Scientist: The target is a zinc ribbon domain-containing protein from Arcanobacterium phocae, with this sequence: MPTINTGCFTARITCAGCGKHYQRKSRIKAGNKIRFWRCWSACKGQGNPCHAPNLRETMLENLITNLLELETFEPQAVMAQVETIEVHPDHLDVHLARKETLKVCLDEKGELL

The starting minibinder is: SAFPELPEIPEELFIRALRLALRYARREKLKENSTETTYIIAMRNGGRIVLFIFRIRRAGGKYHPYLVRARAFPQ

A model of the two together, with the target as the first chain:
């Protein structure tokens, strides 16, 4: 049965703590729908045992666009050039298909979410 | 601003990003006289994210960083 999942990040974002894929979520904040990605273990109601940050989807899109040096976000470029995004508590390891890893270091208190 | 081409980026933010990049380089204990290592620092500034791309090499017992580029985009 085919999976109805059109996101370019599906199965591409992994948690360094538990090794599982990040899950796409939505929440309402001040009447606005915000889409974000969350560690699978955190989605199971066990707090945040991996200390894995949530990642706002628009931030991911803009970040990847800049890392790939594109003018606008291109889902097909992500699918062609990004193998995985491994999420650590204080950085992202972006593994490119060309066997290069980009380490994106997060602000000590700078919540990207 | 420390970046004439990007005048909205405050010098304080650049200094914080540079310090963070150097902290990561020291934590990784870069090999003396090795090739450059790239550090991409994502900093929040208001409603924007500023990406700082530094390259750092260890030589003469010191860490030598330089900024490759900085770009700002919405969060």
């Amino acid at each position: 049965m085919p999976t109805i999942n059109t996101g370019c990040f599906t199965a591409r974002i992994t948690c360094a703590g538990c090794g599982k894929h990040y899950q796409r979520k939505s929440r309402i904040k001040a009447g606005n729908k915000i889409r974000f990605w969350r560690c699978w273990s955190a989605c199971k109601g066990q707090g945040n045992p991996c200390h894995a940050p949530n990642l706002r989807e628009t931030m991911l899109e803009n970040l990847i666009t800049n890392l790939l040096e594109l003018e606008t976000f291109e889902p097909q470029a992500v699918m062609a050039q990004v193998e995985t995004i491994e999420v650590h508590p204080d950085h992202l390891d972006v593994h490119l298909a060309r066997k290069e890893t980009l380490k994106v270091c997060l602000d000590e208190k700078g919540e990207l979410l | 601003s420390a970046f004439p081409e990007l005048p909205e980026i405050p010098e304080e933010l650049f200094i914080r990003a540079l310090r963070l990049a150097l902290r990561y380089a020291r934590r990784e204990k870069l090999k003396e006289n090795s090739t450059e290592t790239t550090y991409i620092i994502a900093m929040r500034n208001g409603g924007r994210i500023v990406l700082f791309i530094f390259r750092i090499r260890r030589a003469g017992g010191k860490y030598h960083p330089y900024l490759v580029r900085a770009r700002a985009f919405p969060q």

Colleague: Every structure and change in binding we discuss is a computed prediction, not a measurement.

Scientist: What does I40V do?

Colleague: It is expected to enhance affinity, and is carried forward. In the binder's first strand, valine keeps isoleucine's contacts with target Leu67 and Val104 and its backbone hydrogen bonds to Lys103 and Cys105. Binder Thr38 gains contacts with target Glu100 and Leu102, although binder Arg23 loses its salt bridge to Glu108. The smaller side chain may let the paired strands settle together.

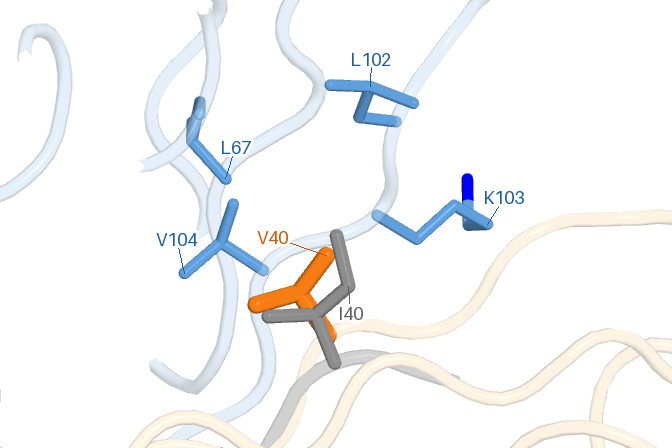
I40V beside target Leu67, Leu102, Lys103 and Val104, with the old side chain gray, the new one orange and target residues blue. Only one of the repeated predictions is pictured each time, with dashes for its possible hydrogen bonds; the text follows the consensus of the predictions, so the two can differ.

Scientist: And R27K, in the binder's helix?

Colleague: That mutant comes out behind in the prediction. Arg27 forms a salt bridge with target Asp90, which lysine only grazes. The charge is unchanged, so arginine's reach and broad hydrogen-bonding tip may matter.

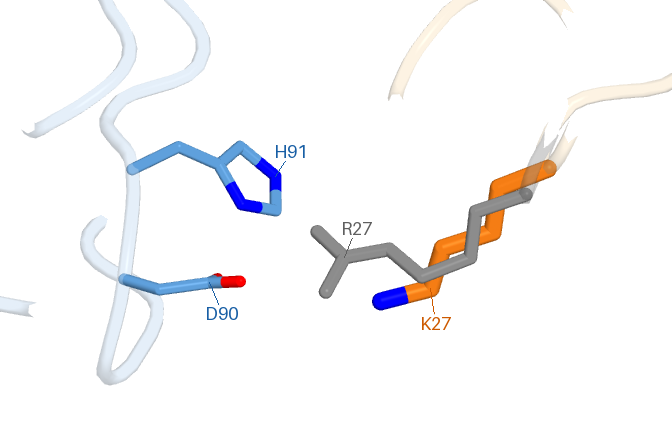
R27K near target Asp90 and His91.

Scientist: What about A2R?

Colleague: The calculation favors it, making it the best design so far. Neither residue in this terminal loop holds a steady contact with the target. Binder Ala42 and Ile49 gain contact with target Leu112, but the link to the substitution is unclear.

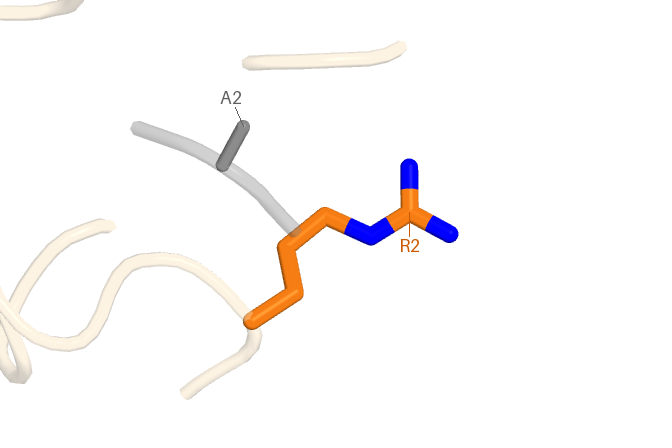
A2R, with the old binder laid onto the new pose and no target residue close enough to draw.

Scientist: How do R55L and F73M fare together?

Colleague: They underperform badly in silico. Leucine in the binder's second strand cannot replace Arg55's salt bridge to target Glu100. In the third strand, Phe73 lies against target Asn62 and Asn66, while methionine keeps only Asn66. Either loss could contribute.

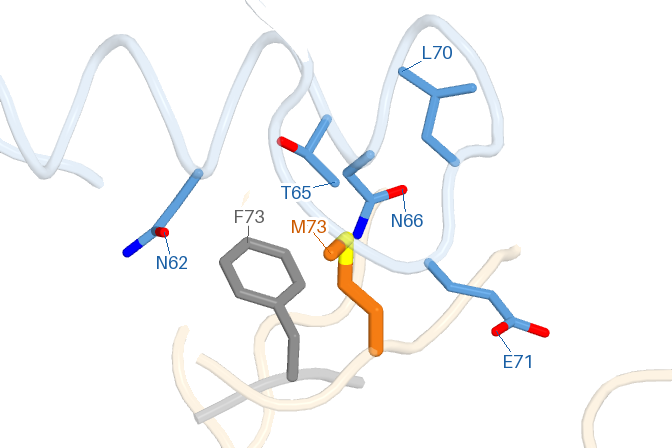
F73M near target Asn62, Thr65 and Asn66.

Scientist: Suppose we combine V40L and F73V.

Colleague: The pair is strongly disfavored by the calculation. Binder Val40 sits against target Leu67 and Val104, and Phe73 against Asn62 and Asn66, but the mutant cannot be placed reliably, so its contacts are unknown. Leucine might crowd one site, or valine underfill the other.

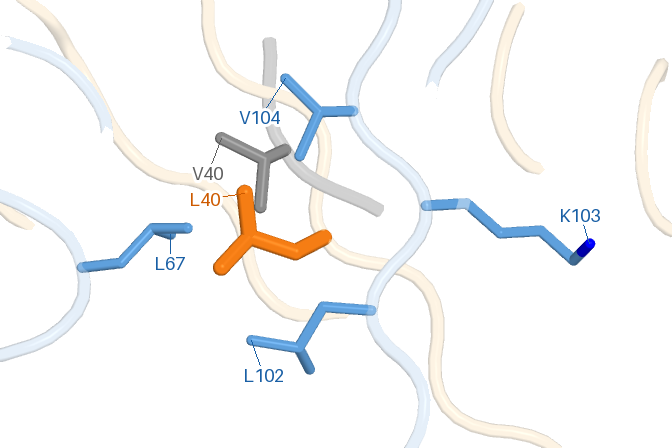
V40L near target Leu67, Leu102, Lys103 and Val104.

Scientist: And E28K with A42Q?

Colleague: That is expected to reduce affinity sharply. Glu28, in the binder's helix, loses its salt bridge to target Lys103 on becoming a like-charged lysine. In the first strand, glutamine retains Ala42's contacts with target Leu112 and Leu113 and also reaches Met59, putting a polar group among greasy residues. Both changes are plausible liabilities.

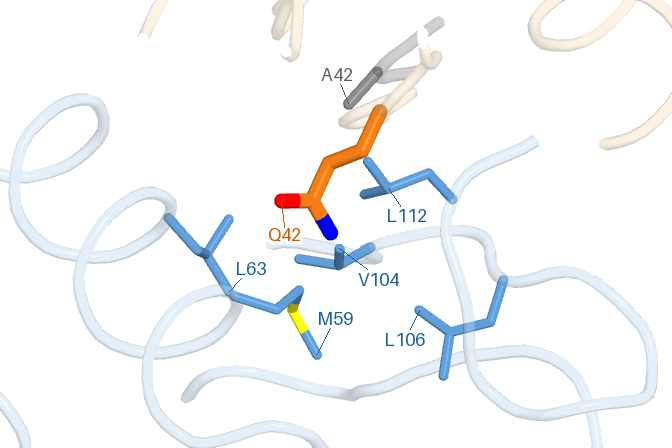
A42Q near target Met59, Leu63, Leu106 and Leu112.

Scientist: What happens with V40F and R71L?

Colleague: The prediction puts them far behind. Phenylalanine keeps valine's contacts and adds target Leu102, but binder Thr38 loses its hold on Leu102 and its backbone bond to Lys103, suggesting that the ring disturbs the strand pairing. In the third strand, leucine merely rests against target Asn66, where Arg71 makes a hydrogen bond. Their effects cannot be separated.

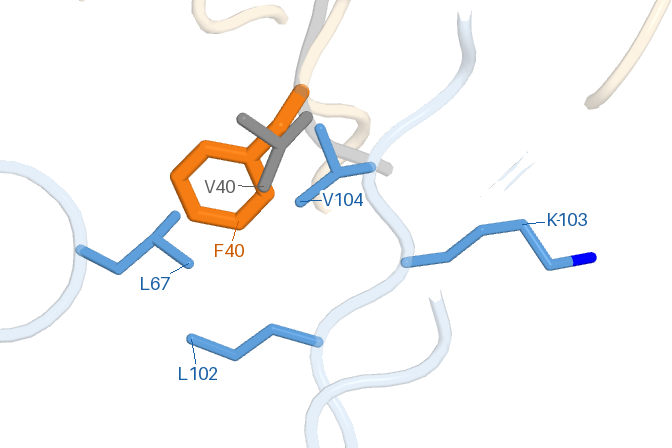
V40F beside target Leu67, Leu102, Lys103 and Val104.

Scientist: How about M43L?

Colleague: Predicted affinity is about the same, so methionine stays. Leucine turns a glancing contact between the binder's first strand and target Leu113 into a closer one, without evident benefit.

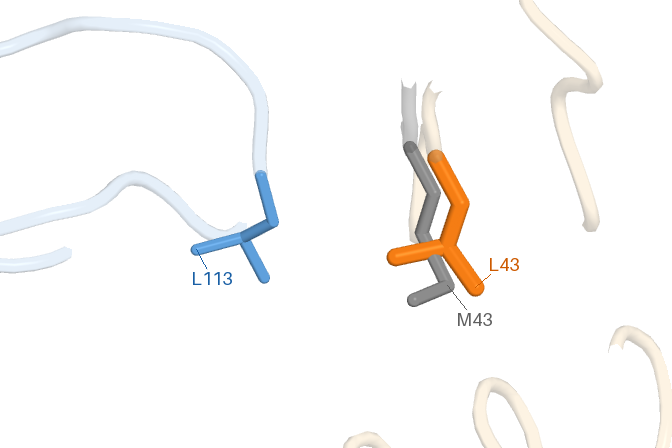
M43L next to target Leu113.

Scientist: What of I15R with Y39F?

Colleague: This mutant outperforms the best design so far in silico and replaces it. Position 15, in the binder's helix, makes no lasting target contact either way. In the first strand, phenylalanine lies against target Lys103 just as tyrosine does, so the hydroxyl seems dispensable. The contacts don't explain the gain or assign the credit.

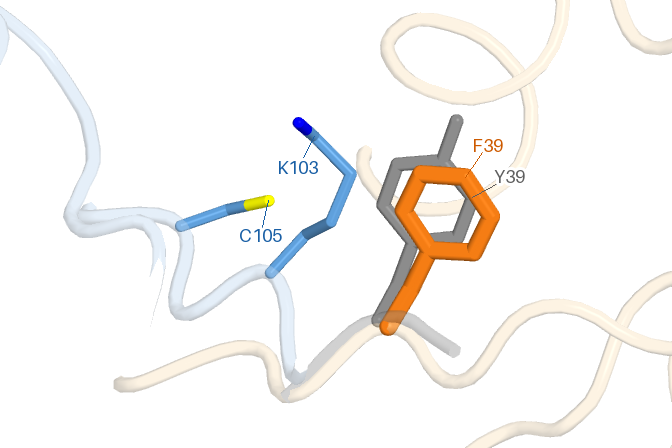
Y39F near target Lys103 and Cys105.

Scientist: And R27K combined with I49T?

Colleague: The calculation disfavors it. Lysine keeps the salt bridge to target Asp90 this time, but loses arginine's hydrogen bond to His91. In the binder's second strand, the smaller, more polar threonine gives up Ile49's hydrophobic contact with target Leu112. Both may cost something.

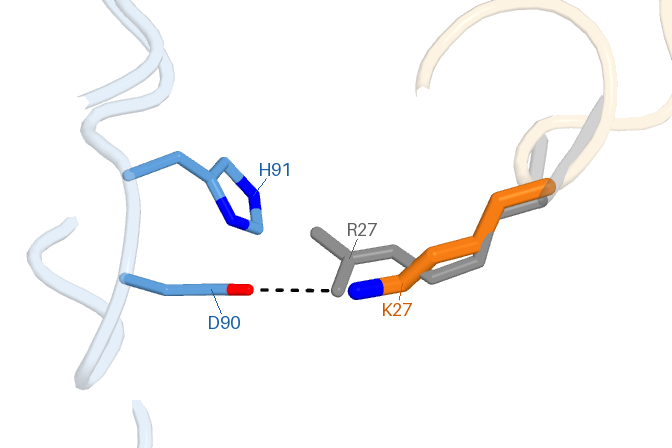
R27K beside target Asp90 and His91.

Scientist: What do S34G and R44K give?

Colleague: They come out level in the prediction and are not kept. Binder loop position 34 has no stable target contact before or after. Arg44, in the first strand, forms a salt bridge with target Asp107 and contacts Glu111, including its backbone. Lysine instead pairs with Glu111's charge, perhaps a fair exchange.

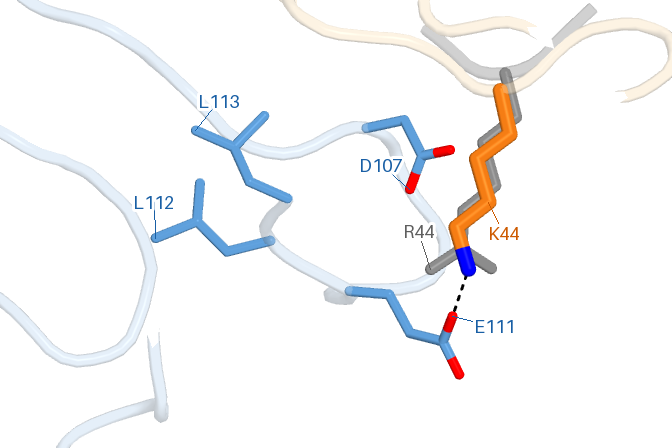
R44K near target Asp107 and Glu111.

Scientist: And R44K alone?

Colleague: Affinity is expected to stay much the same, and arginine remains. Here lysine loses the bridge to target Asp107 and only brushes Glu111, which suggests that those particular arginine contacts contribute little.

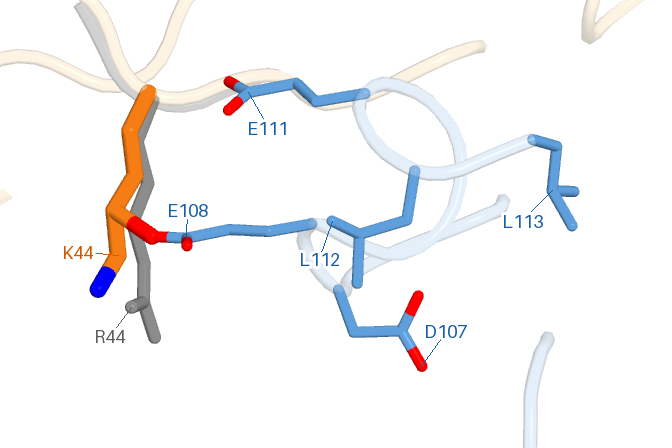
R44K near target Asp107, Glu108 and Glu111.

Scientist: What if R27K is paired with F73M?

Colleague: The calculation finds little difference, so neither is adopted. Lysine again holds target Asp90 but loses His91, while methionine preserves Phe73's contacts with target Asn62 and Leu63. Methionine thus seems tolerable and might offset a cost from lysine, though the background has changed since R27K was tested alone.

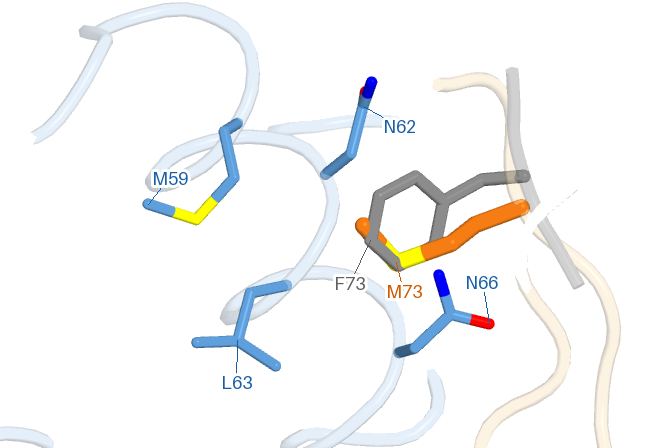
F73M beside target Met59, Asn62, Leu63 and Asn66.

Scientist: How does I49L with A72V do?

Colleague: It underperforms by a wide margin in silico. Leucine abandons Ile49's contact with target Leu112 and only skims Met59 and Asn62. Valine, in the binder's third strand, loses Ala72's faint contact with target Asn66, and neighboring Phe73 leaves target Leu63. The sheet may fit less well, through either substitution.

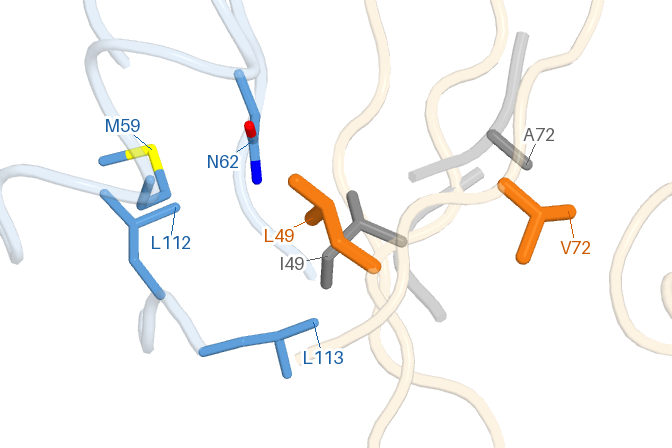
I49L and A72V, with target Met59, Asn62, Leu112 and Leu113.

Scientist: And M43R?

Colleague: It is expected to reduce affinity. Methionine has no steady target contact in this design, and arginine just grazes target Leu113. Binder Ala42 loses a backbone bond to target Cys105, and Ile49 loses Leu112. Since leucine is tolerated here, the long, charged side chain may unsettle its neighbors.

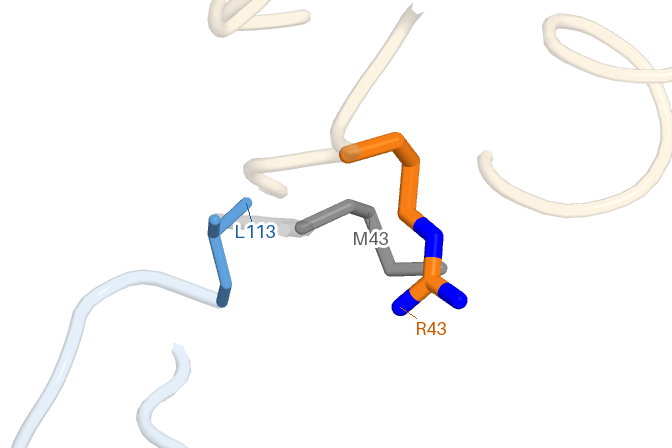
M43R near target Leu113.

Scientist: What about A42P with F73M?

Colleague: That mutant comes out ahead in the prediction and is kept. Proline has no backbone NH to donate, and Ala42's hydrogen bonds to target Cys105 and Asp107 disappear, along with its Leu112 contact. The ring instead nestles against Cys105, Leu106, Asp107 and Leu113. Methionine keeps target Asn62 and trades Leu63 for Leu113, while binder Arg16, Leu20 and Met43 gain contact with target Glu108. Snugger packing may outweigh the lost bonds, but neither substitution is tested alone.

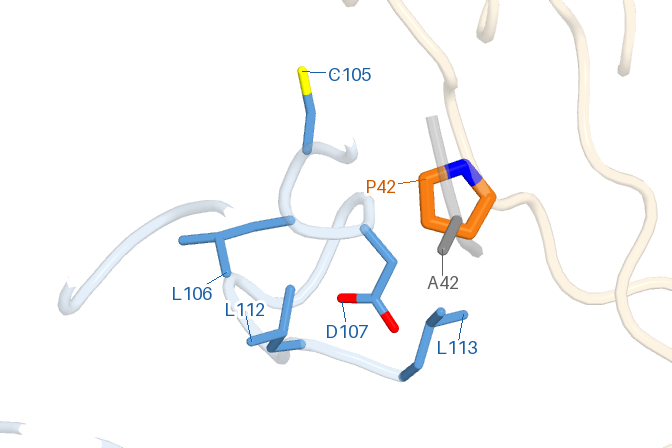
A42P against target Cys105, Leu106, Asp107 and Leu113.

Scientist: Which design is best overall?

Colleague: That last one, carrying A2R, I15R, Y39F, I40V, A42P and F73M. It comes out far ahead of the start in the prediction, with a confidently modelled interface. Its sequence is: SRFPELPEIPEELFRRALRLALRYARREKLKENSTETTFVIPMRNGGRIVLFIFRIRRAGGKYHPYLVRARAMPQ

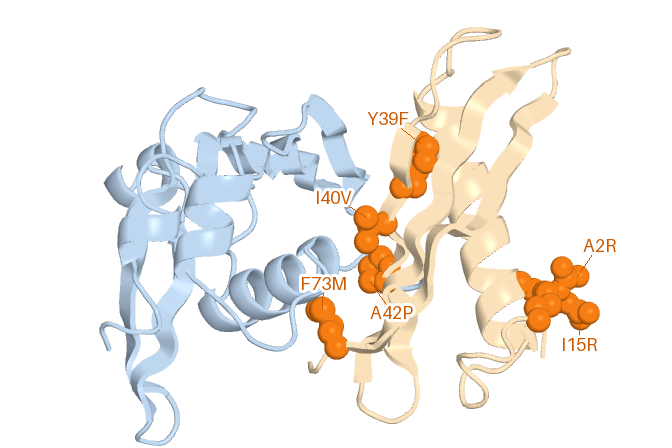
The final complex, with the target pale blue, the binder pale orange and side chains that differ from the start as orange spheres.

Scientist: So what does this target want from a binder?

Colleague: The predictions favor a strand whose backbone pairs with target Lys103 and Cys105 through binder Thr38 and Val40. Valine suits position 40, facing target Leu67 and Val104. The favored design also has phenylalanine at 39, proline at 42, and hydrophobic Ile49 and Met73 against target Leu113. Around these it keeps complementary charges: binder Arg27 with target Asp90, Glu28 with Lys103, and Arg55 with Glu100. Position 44 accepts arginine or lysine.

The calculation disfavors arginine at binder position 43 and, as a lone change, lysine at 27. Bulkier residues at 40, glutamine at 42, replacing Ile49, and losing the native charge at 28, 55 or 71 also look risky, although that evidence comes only from paired substitutions.